A nanobody against LivF, substitution by substitution

The starting design is a nanobody that sits against helices and loops of LivF, the ATP-binding protein of a high-affinity branched-chain amino acid transporter. All structures and binding effects here are computed, not measured, and may be mistaken.

Target: MSTLLETHALTGGYGDFQALFGVDLKVDEGEIVALIGANGAGKSTLLKTVTGLLPAQKEQVTWRGEPIGGMAAERIVGLGLALVPEGRRLFPSLSVEENLLLGAQATRRRSRHTGMHAGAGAGAGAGAGAGAASTRQKPGKWNLASVFKLFPILEERRHQPSTSLSGGQQQMVAIGRALMSNPSLLMCDELSLGLAPIVVREIYAALPAIVEDGMSVLIVEQDVQLARRVSQRFYCLQEGHVSLSGASADASDADIANAYFGVAA

Starting design: QVQLQESGGGLVQAGGSLRLSCKASGIIFSSYFMTWYRQAPGKERELVALISTSSNTNTVDSVKGRFTISRDNVQNTVYLEMNNLKPEDTAVYYCNADNPIELEEYWGQGTQVTVSS

Numbering runs sequentially along each chain, with no antibody scheme, and residues belong to the binder unless marked as the target's. F33 in CDR1 and L50 in CDR2 cover target L102, while S52 and N56 hydrogen-bond to target E98. CDR3 sets acidic side chains against target R108, R112 and R136 and runs alongside the target strand at 133–137. This is the first working design, meaning the best so far, from which each variant is made.

Variant 1. D98N with Y106R is predicted to bind far worse. In CDR3, D98 forms a salt bridge with target R108 and a hydrogen bond with target Q105, and Y106 rests on target A132 and S134. The variant has no reliable pose, perhaps because it removes an acid and adds a base near an arginine-rich surface.

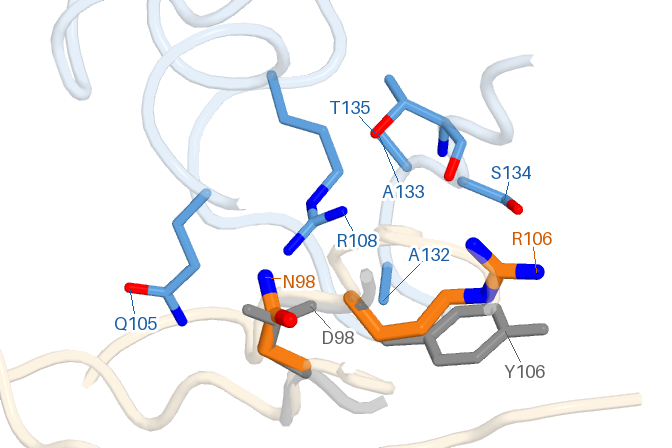
D98N and Y106R overlaid on the earlier pose near target Q105, R108 and S134, with old side chains gray, new ones orange and target residues blue. Only one of the repeated predictions is pictured each time, with dashes for its possible hydrogen bonds; the text counts only contacts that most of the models share.

Variant 2. N56I with L103F is computed to be strongly unfavorable, and its placement is uncertain. Isoleucine cannot make the hydrogen bond from N56 to target E98. In CDR3, phenylalanine may be too bulky where L103 lies against target R108 and Q137.

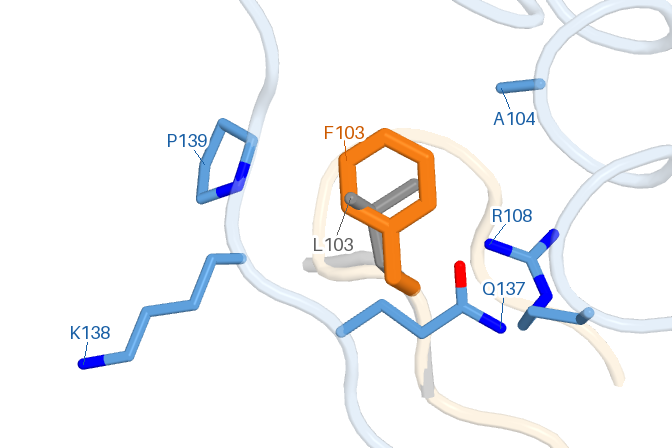
L103F overlaid on the earlier pose, beside target R108 and Q137.

Variant 3. Together, S52N, L103I and E105R are predicted to bind much worse. No dependable pose emerges, but charge is a likely cause, since E105 pairs with target R112 and an arginine would repel it. The other substitutions alter the hydrogen-bond donor facing target E98 and the shape presented to target Q137.

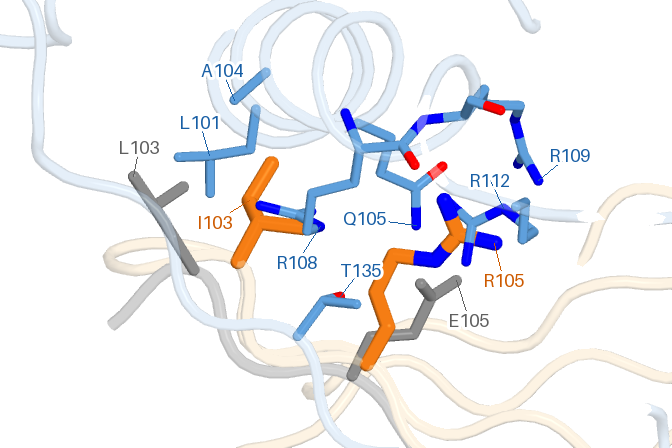
E105R and L103I overlaid on the earlier pose, near target R108, R109, R112 and T135.

Variant 4. The pair L50T and E102D is computed to be highly unfavorable. Threonine offers less hydrophobic surface to target L94 and L102, and aspartate keeps the charge of E102 but has less reach toward target R136. Without a trustworthy pose, either explanation is tentative.

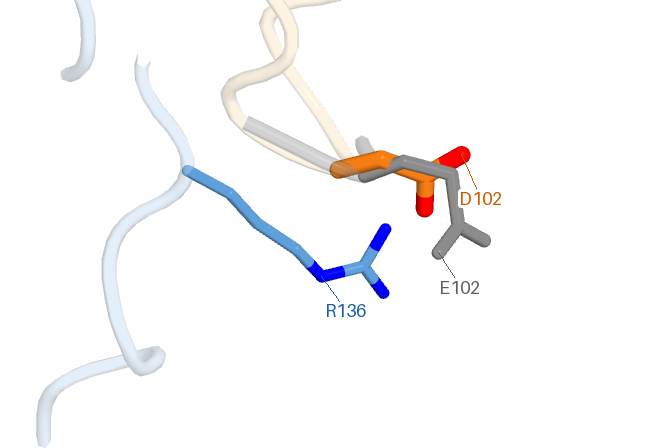
E102D overlaid on the earlier pose, with target R136.

Variant 5. S52G with E104A is predicted to bind worse. Both substitutions trim away polar groups: the hydroxyl that bonds to target E98 and the carboxylate that pairs with target R136. The model cannot place this variant with confidence.

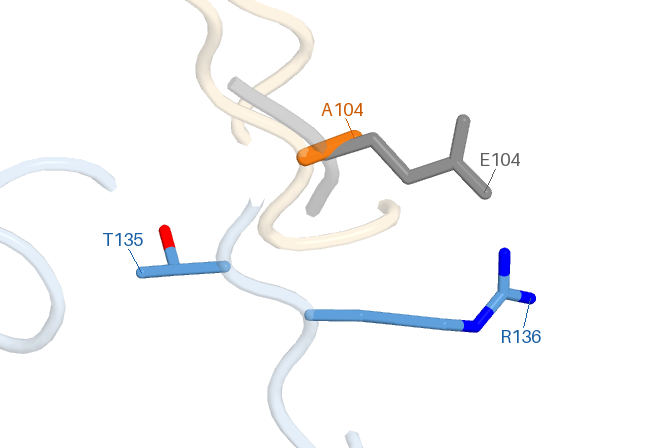
E104A overlaid on the earlier pose, next to target T135 and R136.

Variant 6. S54N with N58W, both in CDR2, is computed to be strongly favorable. S54 only grazes target E98, whereas N54 hydrogen-bonds to it. W58 meets target F91 as N58 does, but with a broad nonpolar ring, and T57 gains a backbone hydrogen bond to target S93. These gains seem to outweigh the loss of the E105 backbone bond to target T135 and of Y106's contact with target A132. This becomes the working design.

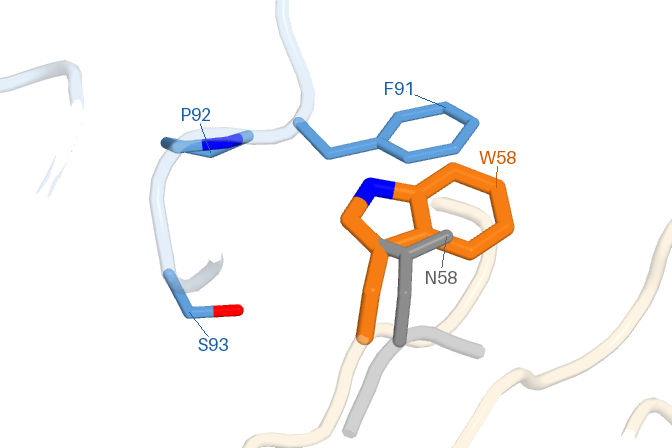
N58W beside target F91, P92 and S93.

Variant 7. With F33K and L103T, the nanobody is predicted to bind far worse and has no convincing pose. F33 covers target E98, L101 and L102. Lysine might pair with the glutamate, but its charge would suit the leucines poorly. Threonine also shrinks the side chain lying on target R108 and Q137.

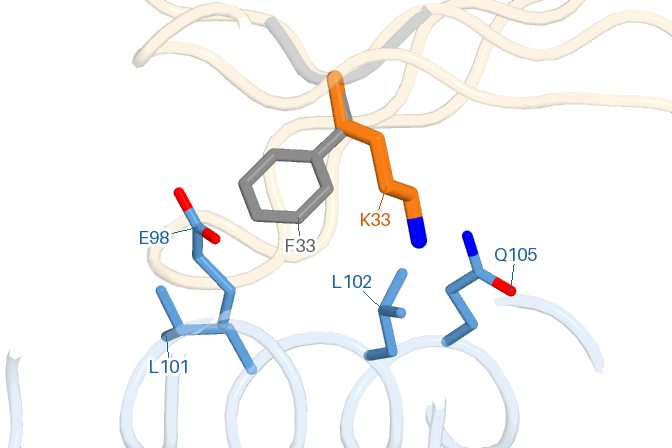
F33K overlaid on the earlier pose, among target E98, L101, L102 and Q105.

Variant 8. P100L with I101R, at neighboring CDR3 positions, is predicted to bind better. P100 touches target L101, and the longer leucine also reaches target L102 and Q105. I101 merely brushes target L101, while R101 lies against it and forms a salt bridge with target E97, though close to the like charge of target R158. The pose shifts, and E105 gains a salt bridge with target R108. Both substitutions are carried forward, and their shares of the gain cannot be separated.

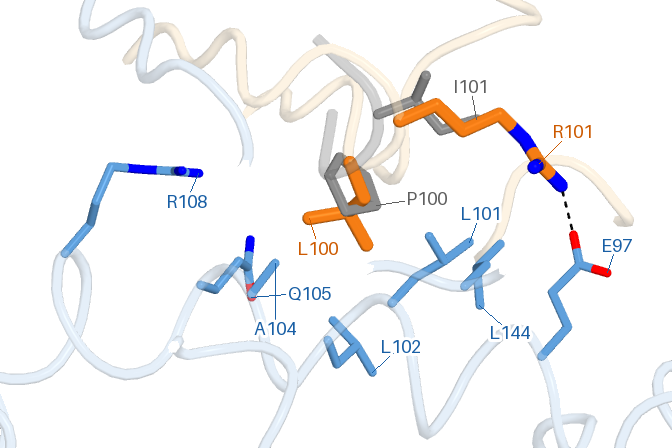
P100L and I101R with target E97, L101, L102 and Q105.

Variant 9. The computed effect of L50V with D98R is very unfavorable, with no settled pose. Arginine replaces the acid paired with target R108, probably turning attraction into repulsion. Valine stays hydrophobic but may fall short of target L94 and L102.

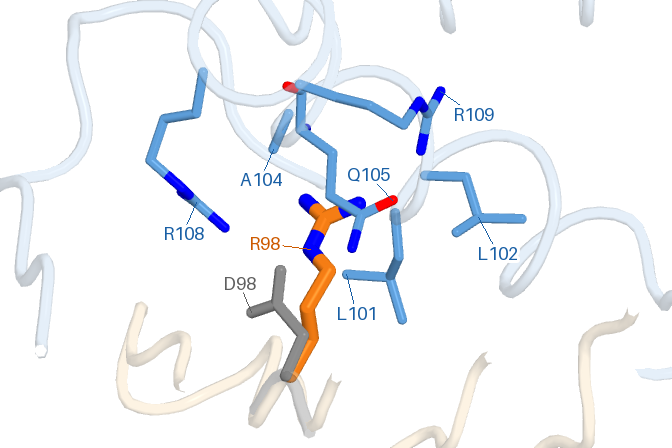
D98R overlaid on the earlier pose, near target Q105, R108 and R109.

Variant 10. Combining W58Y, D98L and E102K gives a design predicted to bind much worse, whose pose is uncertain. Tyrosine keeps an aromatic ring for target F91, but leucine can make neither the salt bridge to target R108 nor the hydrogen bond to target Q105. E102 now hardly meets target R136, though a lysine there could still be repelled.

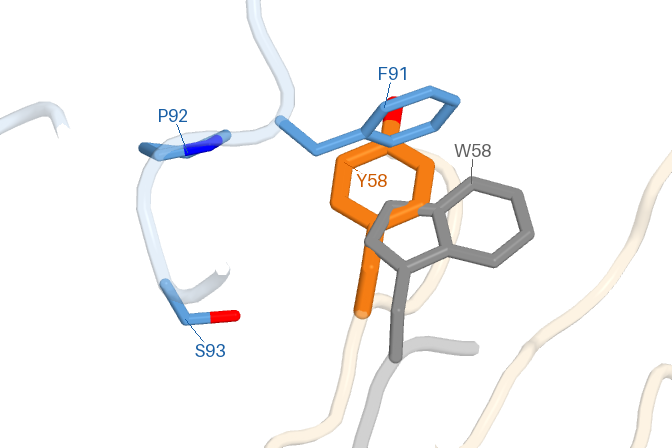
W58Y beside target F91, P92 and S93.

Variant 11. S52R, N56H and E102W together are computed to be strongly unfavorable. S52 and N56 both hydrogen-bond to target E98. Arginine could in principle pair with that acid, but the larger side chains may crowd the site, and no reliable pose is found. Tryptophan replaces an acid that has only marginal contact with target R136.

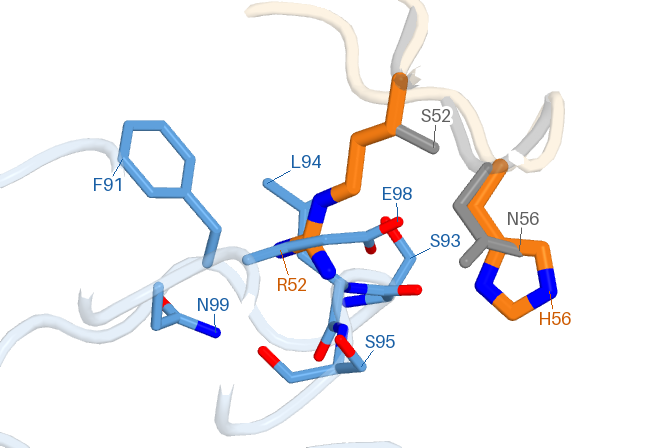
S52R and N56H overlaid on the earlier pose, around target L94, S95 and E98.

Variant 12. L50F with L103S is predicted to bind far worse. F50 keeps the contacts with target L94 and L102 and adds target F91. However, S103 only skims target Q137, where leucine sits firmly, and E105 no longer lies against target R108. Looser CDR3 packing is a plausible cause, although the phenylalanine may contribute.

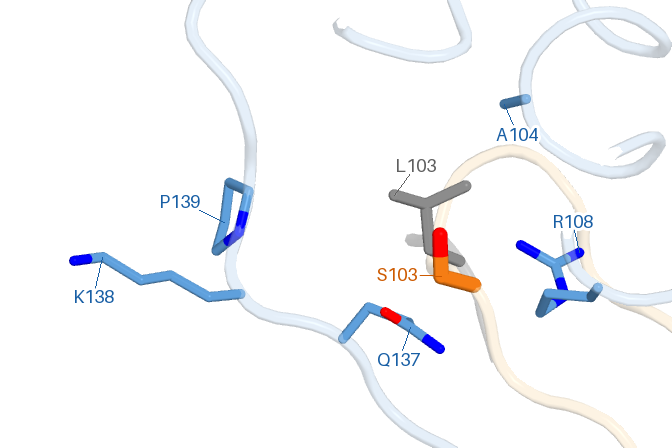
L103S near target R108, Q137 and P139.

Variant 13. N56R with D98Q is computed to be highly unfavorable and cannot be placed reliably. Glutamine can hydrogen-bond but lacks the charge that D98 offers target R108. Arginine may be too long for the spot where N56 rests on target L94 and bonds to target E98.

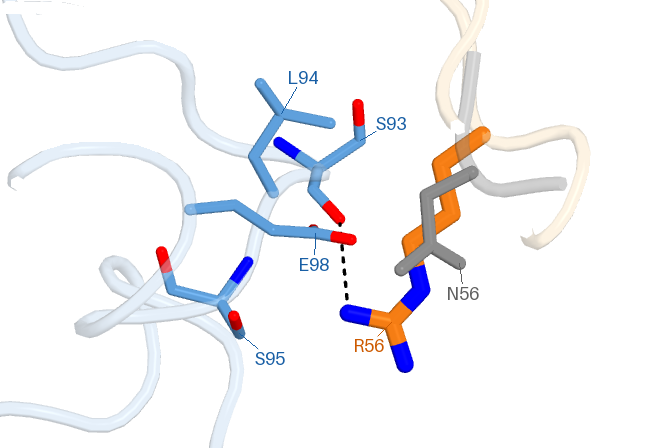
N56R with target S93, L94, S95 and E98.

Variant 14. S31K, N54S and W58I together are predicted to bind better. Position 31 in CDR1 makes no lasting contact before or after, and restoring S54 gives up a hydrogen bond to target E98. I58 keeps target F91 and also reaches target L94, which L50 stops touching, so a branched hydrophobic side chain seems to suit this patch. Framework W107 gains a backbone hydrogen bond with target A133. All three substitutions enter the working design.

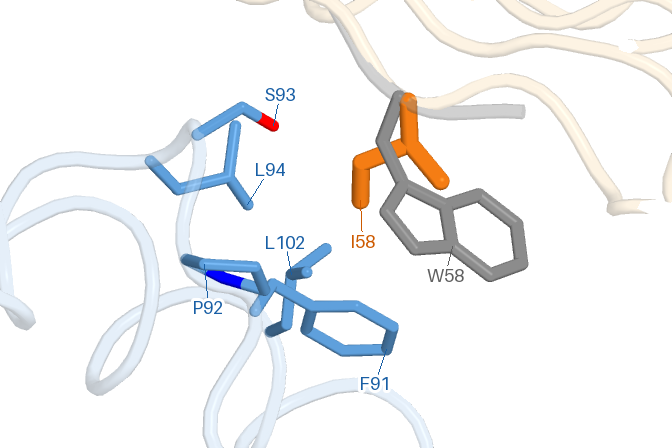
W58I beside target F91, L94 and L102.

Variant 15. For L100W with E104Y, the computed effect is strongly unfavorable, and no credible pose results. Tryptophan may overfill the space that L100 occupies against target L101 and L102, while tyrosine cannot keep the salt bridge from E104 to target R136.

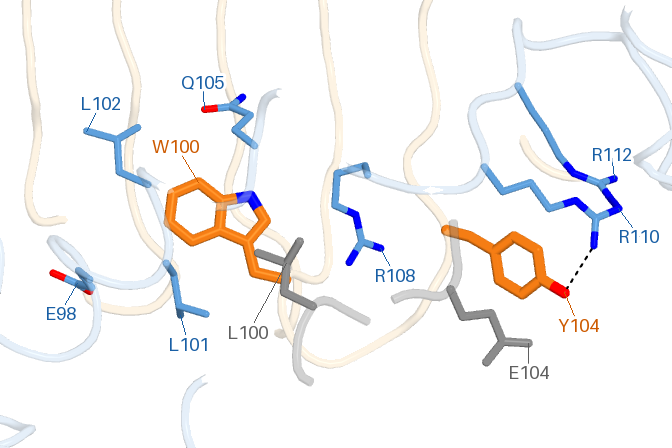
L100W and E104Y overlaid on the earlier pose, with target L101, L102, Q105 and R108.

The best design overall is variant 14, which differs from the start by S31K, N58I, P100L and I101R. It is predicted to bind far better than the starting design, and its interface is modelled with confidence.

Final design: QVQLQESGGGLVQAGGSLRLSCKASGIIFSKYFMTWYRQAPGKERELVALISTSSNTITVDSVKGRFTISRDNVQNTVYLEMNNLKPEDTAVYYCNADNLRELEEYWGQGTQVTVSS

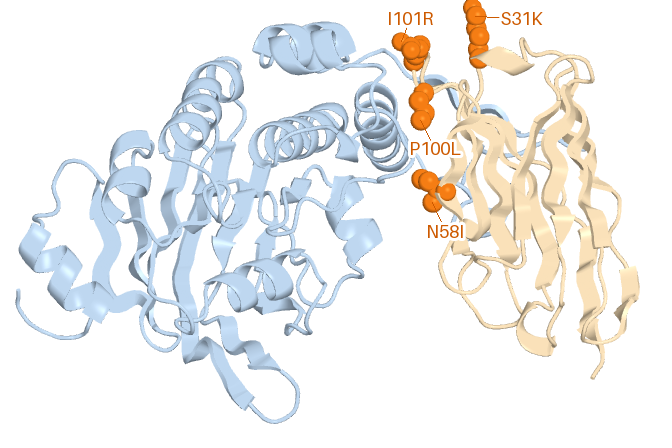
The final complex, with the target pale blue, the binder pale orange and side chains that differ from the start as orange spheres.

The predictions favor a binder that covers the target's hydrophobic patches: F33 and a leucine at 100 on target L101 and L102, and isoleucine or tryptophan at 58 on target F91. Small hydrogen-bond donors, S52 and N56, suit target E98, while the extra bond from 54 appears dispensable. Charges are best matched locally, with D98 and E105 facing target R108, E104 facing target R136, and arginine at 101 facing target E97. Leucine at 103 lies on target Q137 and P139, and the backbone at 103, 105 and 107 pairs with target 132–137.

The predictions disfavor removing or reversing those acids, enlarging 52 or 56, putting a charge at 33, and replacing L50 or L103. Every variant changes several positions at once, so these preferences are inferences, best supported at 98 and 103, where varied replacements all accompany large predicted losses.